# Mutating a nanobody against a DUF86 domain-containing protein

The target, a DUF86 domain-containing protein from Actinomycetes: MSRTEPELLRTALLHLDFIDEYASMDLEQSVVVDAIALRLAGMIDALSGLPAPVLDDLFGEDWSAMRGLRNRIAHGYHLVAPEVLRITVIEELPDVREIIESRLRTS

The starting nanobody, numbered sequentially along the chain: EVQLVESGGGLVQAGGSLGLSCSASGLSKHLRRRGWYRQAPGKQREFVARISYTGRIYYADTVKGRFTISRDNAKNTVYLQMNSLKPEDTAVYYCSSKGILGPEYWGQGTLVTVSS

Predicted starting complex, target first:
């Protein structure tokens, strides 16, 4: 069980590191897409251990959308097209990483 | 209720300039990706410019060097300055606002017409 804010944030970063590695592979292969989706869910699960005020400060009203994404992955993520996943990794996850790293620098 | 409202569209001669703006209401001023897309008649909507959640700026190759995206977080407003306009830039321009890993909201669009 991850208990401290820094431990939870570092666990989320570990998942992001795996996603970066997988993103260099063939995203047309379902095993690569599955691995990325699993790591996204792991990142969100790690973040879910943070207190609600911290999550609100980091992600605001979008936290519930992130939880929804995690739930879809757990129950039937096959609706996520490879192109959508690639865009998410290239365009959004670097910003997620910066948000987490910035919080670590101040905690 | 979420509303995004574009303004500044109109008719302009080739080589001219035009500034678009998009105000948002009902959304947080923090940590939002803001973007501009355009759709010409008979074509799919295409990416034009984006400011990421942490301030990184991206442009489509077809507009790089001519268009500039910026934002004013205090006004919850994003801007697109379009210079050296070409007839190919004629389209309905849509702004967007997206929370991190969350839903994307869109404006109703503003028409830009570039005449030769």
């Amino acid at each position: 069980m991850s208990r401290t804010e820094p431990e939870l944030l570092r666990t989320a970063l570990l998942h992001l590191d795996f996603i970066d590695e997988y993103a260099s592979m063939d995203l047309e292969q379902s095993v690569v897409v599955d691995a990325i989706a699993l790591r996204l869910a792991g990142m969100i699960d790690a973040l879910s251990g943070l207190p609600a005020p911290v999550l609100d400060d980091l992600f605001g009203e979008d936290w519930s959308a992130m939880r929804g994404l995690r739930n879809r992955i757990a129950h039937g993520y096959h609706l996520v097209a490879p192109e959508v996943l690639r865009i998410t990794v290239i365009e959004e996850l670097p910003d997620v990483r910066e948000i987490i790293e910035s919080r670590l620098r101040t905690s | 209720e979420v509303q995004l409202v574009e303004s500044g569209g109109g008719l302009v001669q080739a080589g001219g300039s035009l500034g678009l703006s998009c105000s948002a209401s009902g959304l947080s001023k923090h940590l939002r990706r803001r973007g501009w897309y355009r759709q010409a008649p008979g074509k799919q909507r295409e990416f034009v410019a984006r400011i990421s959640y942490t301030g990184r700026i991206y442009y489509a190759d077809t507009v790089k060097g001519r268009f500039t995206i910026s934002r004013d977080n205090a006004k919850n407003t994003v801007y697109l300055q379009m210079n050296s306009l070409k007839p190919e830039d004629t389209a309905v321009y849509y702004c967007s606002s997206k929370g991190i890993l969350g839903p994307e909201y869109w404006g109703q669009g503003t028409l830009v017409t570039v005449s030769s």

All structures and outcomes here are computed predictions, untested by experiment.

## Proline in place of Ser52

Proline at binder position 52, in CDR2, left predicted binding about the same. Serine had hydrogen-bonded to the target's Asp95, whereas proline only grazed Asp95 and Glu91. The binder's Arg56 lost its salt bridge to Asp95, but a new backbone hydrogen bond from its Thr54 may have compensated. Serine stayed.

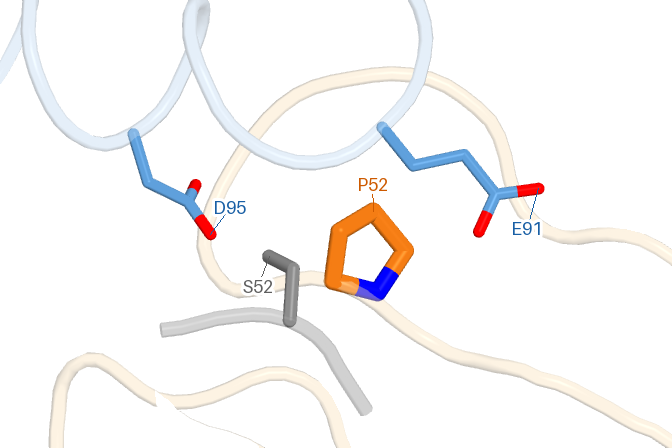
Proline in place of Ser52 near Glu91 and Asp95, with the old side chain gray, the new one orange and target residues blue. Each close-up shows one of several predicted models, with close polar atoms joined by dashes; only those that persist from model to model count as bonds in the text.

## Isoleucine in place of Thr54

This CDR2 mutation made little predicted difference and was not kept. Threonine had hydrogen-bonded to the target's Asp95 and rested against Asp95 and Glu98. Isoleucine, lacking a hydroxyl, gave up that bond but also reached the target's Ile99, perhaps an even trade.

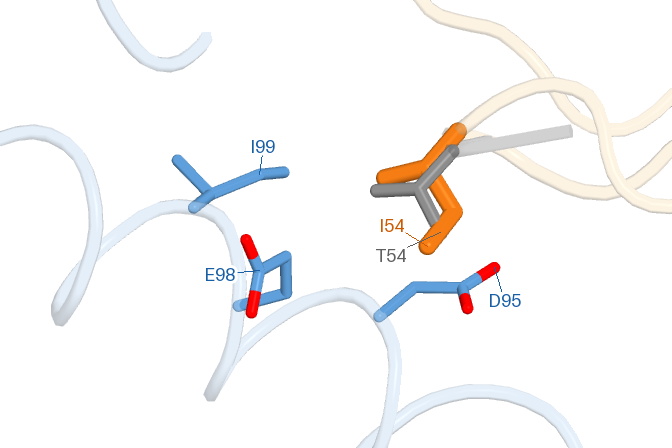
Isoleucine in place of Thr54, with the target's Asp95, Glu98 and Ile99.

## Serine in place of Lys98

Serine at this CDR3 position was expected to hurt. Lysine had lain against the target's Glu92 and formed a salt bridge with it, which short, neutral serine cannot do. The variant had no reliable predicted placement, so that explanation is an inference. Lysine remained.

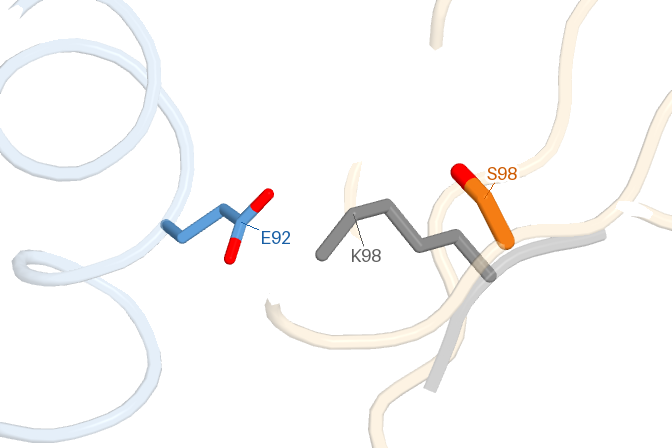
Serine in place of Lys98, with the target's Glu92.

## Lysine in place of Leu101

With lysine here in CDR3, the nanobody was a far poorer predicted binder. Leucine had packed against the target's Met66 and Glu92, its backbone hydrogen-bonding to Glu92. No dependable binding mode emerged for lysine, whose long, charged side chain probably suited the nonpolar surface around Met66 badly. It was dropped.

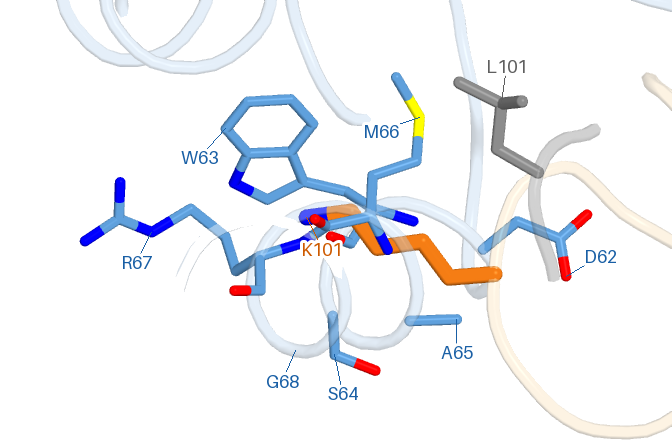
Lysine in place of Leu101, laid onto the earlier design's pose beside target residues Asp62 to Gly68.

## Alanine in place of Thr54

Alanine at binder position 54 was expected neither to help nor to hurt. The hydroxyl's bond to the target's Asp95 gave way to a backbone hydrogen bond, and contact with Glu98 persisted. As with isoleucine, the hydroxyl seemed dispensable. The working design kept threonine.

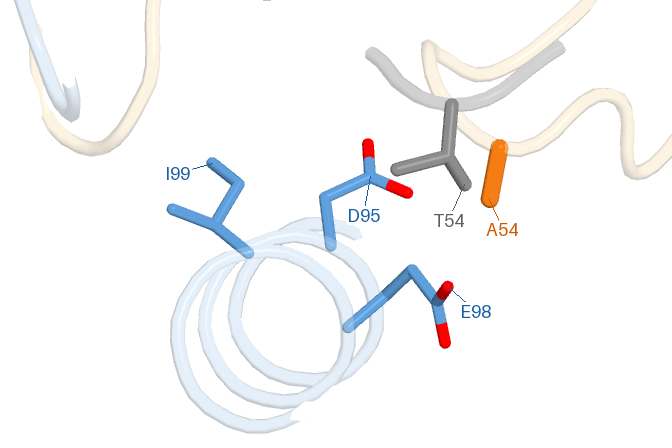
Alanine in place of Thr54, with the target's Asp95, Glu98 and Ile99.

## Proline in place of Ile100

This CDR3 mutation scarcely altered predicted binding and was set aside. Isoleucine had touched the target's Phe59, Asp95 and Val96, with a backbone hydrogen bond to Asp62. Proline lost that bond but lay against Phe59 and Ile99. New contacts between the binder's His30 and Phe59 may have offset the loss.

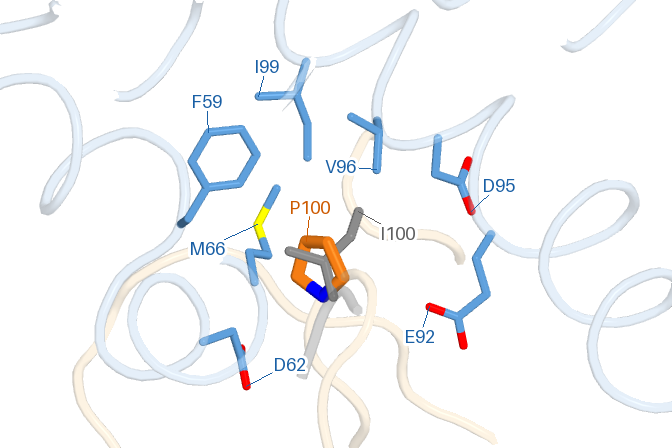
Proline in place of Ile100, with target residues including Phe59, Asp62, Val96 and Ile99.

## Alanine in place of Leu101

Alanine at binder position 101 gave a better predicted binder and entered the working design. It retained leucine's Met66 contact and backbone bond to Glu92, while adding the target's Ala65 and Leu69. The binder's Ile100 now reached Met66 too. A smaller side chain plausibly let CDR3 settle closer to this helical surface.

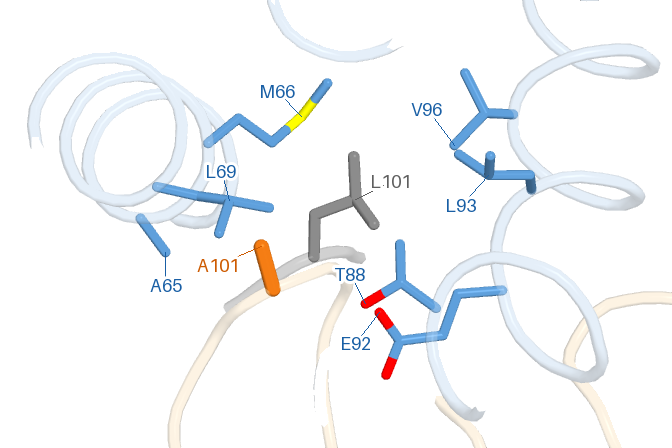
Alanine in place of Leu101, with target residues including Ala65, Met66, Leu69 and Glu92.

## Tyrosine in place of Ile100

Tyrosine at binder position 100 was expected to hurt badly. In the working design, isoleucine nestled against the target's Asp62, Met66 and Val96. The variant could not be placed convincingly, suggesting that a site accepting isoleucine, and earlier proline, lacked room for the large ring. Isoleucine stayed.

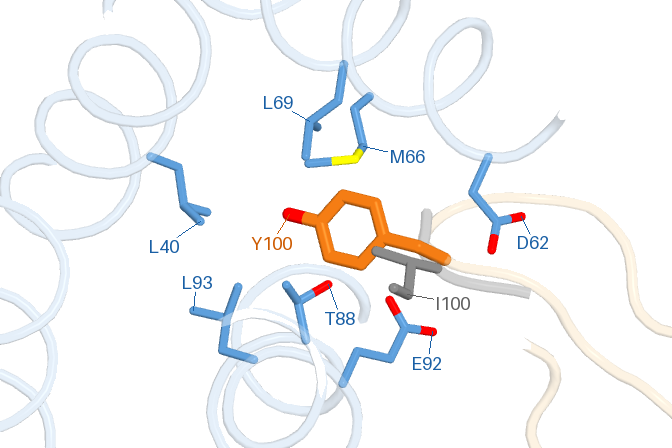
Tyrosine in place of Ile100, with target residues including Asp62, Met66, Leu69 and Glu92.

## Arginine in place of Ile100

Arginine here also made a much poorer predicted binder and was discarded. Its binding geometry was uncertain. Although the target's acidic Asp62 was close, isoleucine's other partners, Met66 and Val96, were hydrophobic, and burying a long, charged group against them would probably be costly.

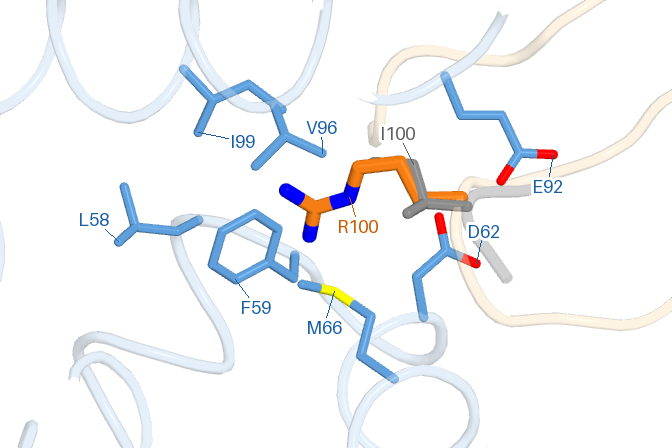
Arginine in place of Ile100, laid onto the earlier design's pose near the target's Phe59, Asp62, Met66 and Val96.

## Aspartate in place of Ile100

Predicted binding fell sharply with aspartate, which was not kept. Again no trustworthy pose emerged. Aspartate is compact, so bulk could not explain every loss here. Its carboxylate would likely shed water to meet the target's Met66 and Val96 while being repelled by Asp62.

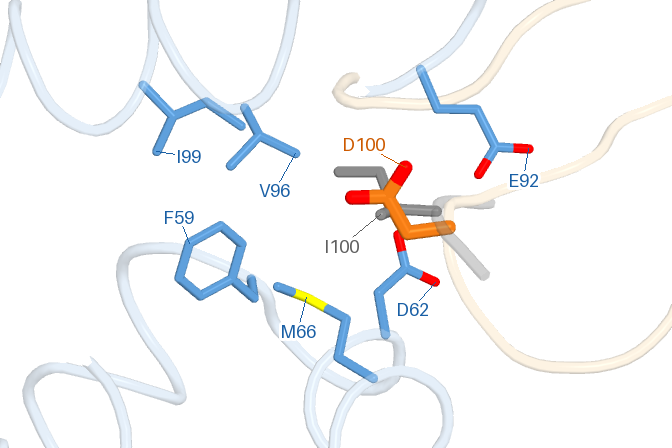
Aspartate in place of Ile100, laid onto the earlier design's pose near the target's Asp62, Met66, Glu92 and Val96.

## Phenylalanine in place of Leu31

This CDR1 mutation yielded a comparable predicted binder. Leucine by now only brushed the target's Asp62, while phenylalanine reached Leu58 and Phe59. The binder's Thr54 lost its backbone bond to Asp95, however, possibly cancelling the added hydrophobic contact. Leucine remained.

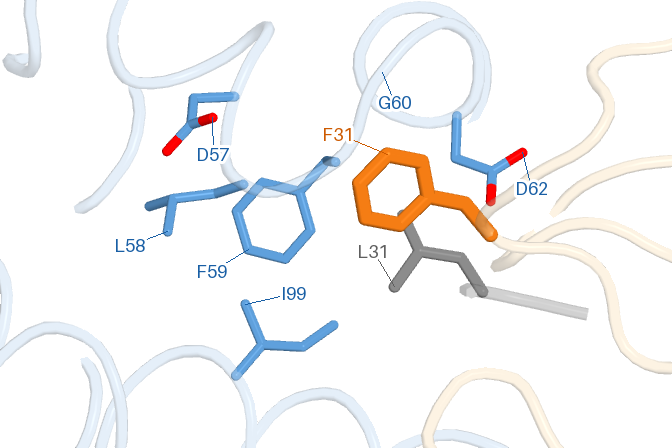
Phenylalanine in place of Leu31, with target residues including Leu58, Phe59 and Asp62.

## Isoleucine in place of Tyr53

Isoleucine at this CDR2 position was expected to help, and was carried forward. It preserved tyrosine's packing and backbone hydrogen bond with the target's Asp95 but no longer touched Glu92. The binder's Arg32 also lost its salt bridge to Asp62. These contacts do not explain the gain.

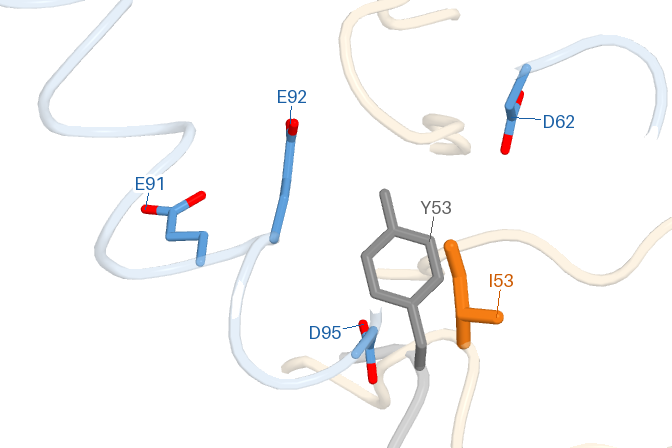
Isoleucine in place of Tyr53, with the target's Asp62, Glu91, Glu92 and Asp95.

## Arginine in place of Lys98

Arginine at binder position 98 produced a poorer predicted binder, so lysine stayed. Both formed a salt bridge with the target's Glu92. In CDR1, Arg32 regained its bridge to the target's Asp62, while His30 lost a hydrogen bond to the target's Phe59 backbone. The cause was unclear, but positive charge alone was apparently insufficient.

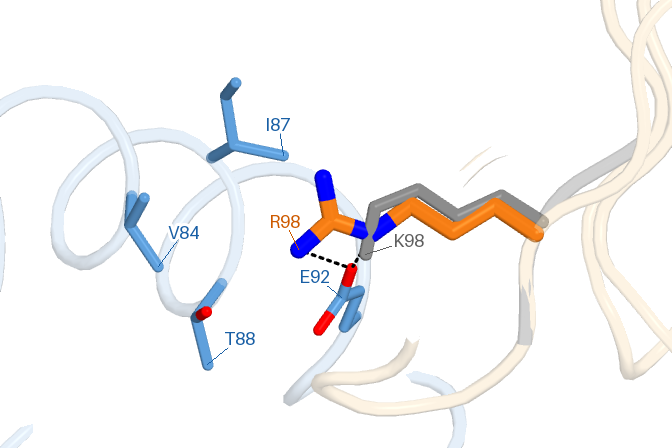
Arginine in place of Lys98, with the target's Val84, Ile87, Thr88 and Glu92.

## Aspartate in place of Ser52

Aspartate at binder position 52 was expected to hurt severely and was rejected. Serine's partner had been the target's Asp95, and the variant found no credible pose. Since proline had earlier been tolerated without that hydrogen bond, repulsion between carboxylates was the likelier cause.

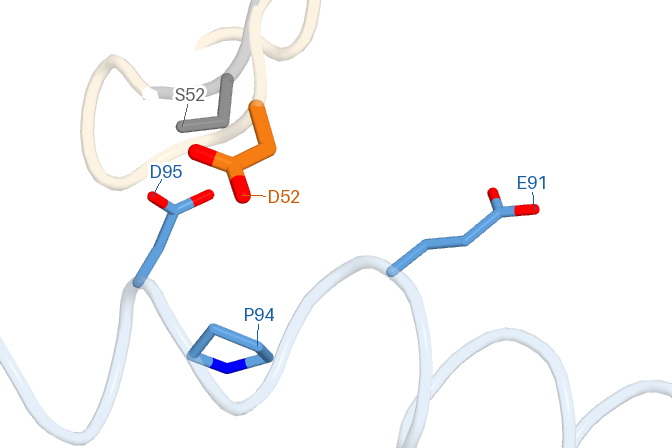
Aspartate in place of Ser52, laid onto the earlier design's pose near the target's Glu91, Pro94 and Asp95.

## Isoleucine in place of Arg33

This CDR1 mutation made a better predicted binder and joined the working design. Arginine had formed a salt bridge with the target's Glu91, whereas isoleucine leaned on Glu92. The binder's Lys98 picked up the bridge to Glu91, so the mutation may have added packing while leaving that charge paired.

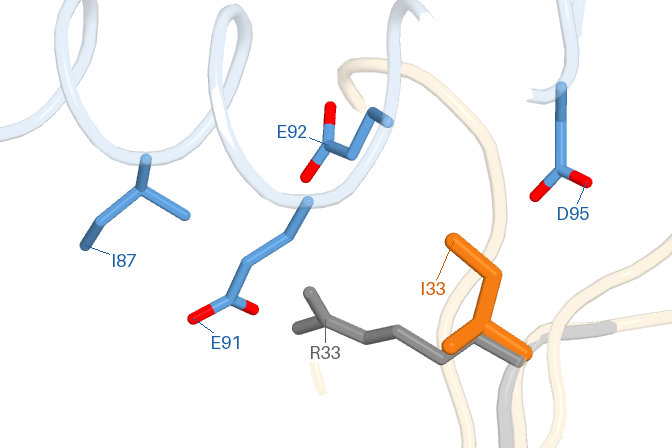
Isoleucine in place of Arg33, with the target's Ile87, Glu91, Glu92 and Asp95.

## Tyrosine in place of Thr54

With tyrosine at position 54, the nanobody was a far poorer predicted binder, and threonine stayed. Tyrosine reached the target's Ile99 but lost the side-chain bond to Asp95, as isoleucine had done harmlessly in an earlier design. The binder's Arg56 also lost its hydrogen bond to the target's Pro94 backbone. The ring's bulk may have disturbed CDR2.

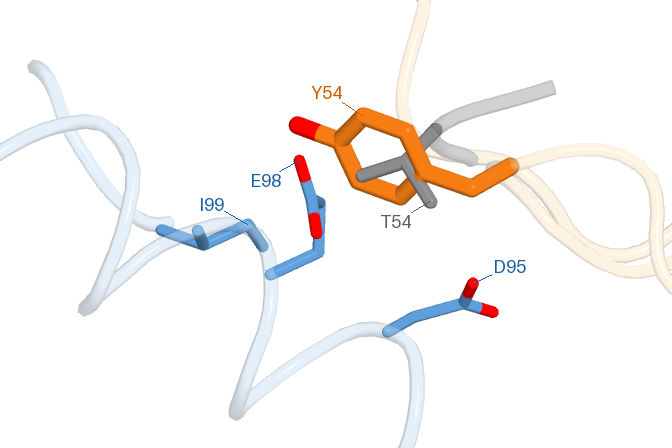
Tyrosine in place of Thr54, with the target's Asp95, Glu98 and Ile99.

## Leucine in place of His30

Leucine at this CDR1 position was expected to hurt greatly and was not adopted. Histidine had rested on the target's loop residue Gly60, while leucine made no lasting contact. The binder's Lys98 also lost its bridge to Glu91, hinting at a wider shift.

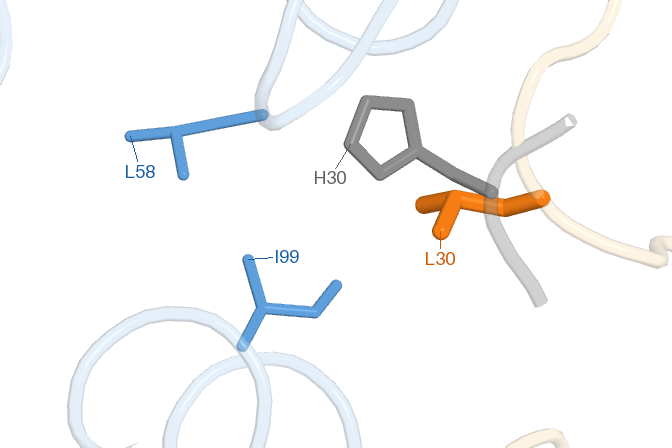
Leucine in place of His30, with the old binder laid onto the new pose near the target's Leu58 and Ile99.

## The final design

The best design carried isoleucine in place of Arg33, isoleucine in place of Tyr53 and alanine in place of Leu101. It was a far better predicted binder than the start, although its modelled interface was only moderately certain.

Its sequence: EVQLVESGGGLVQAGGSLGLSCSASGLSKHLRIRGWYRQAPGKQREFVARISITGRIYYADTVKGRFTISRDNAKNTVYLQMNSLKPEDTAVYYCSSKGIAGPEYWGQGTLVTVSS

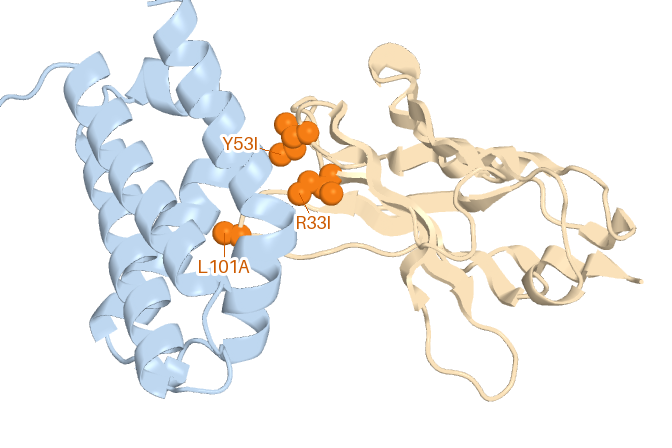
The final complex, with the target pale blue, the binder pale orange and side chains differing from the start as orange spheres.

## What this target wants from a binder

The predictions favor compact, nonpolar CDR3 side chains against the target's helices: isoleucine at binder position 100 for Phe59, Met66 and Val96, and alanine at 101 for Ala65, Met66 and Leu69. Their backbones hydrogen-bond to Asp62 and Glu92, respectively.

For the target's acidic Glu91 and Glu92, the predictions favor lysine specifically at binder position 98, with isoleucine at 33. Around the target's Asp95, they favor small or medium uncharged residues at binder positions 52 to 54, including isoleucine at 53. Histidine is preferred at 30, beside the target's Gly60.

In the binder, they argue against charge at 100, lysine at 101, aspartate at 52, tyrosine at 54 or 100, serine or arginine at 98, and leucine at 30.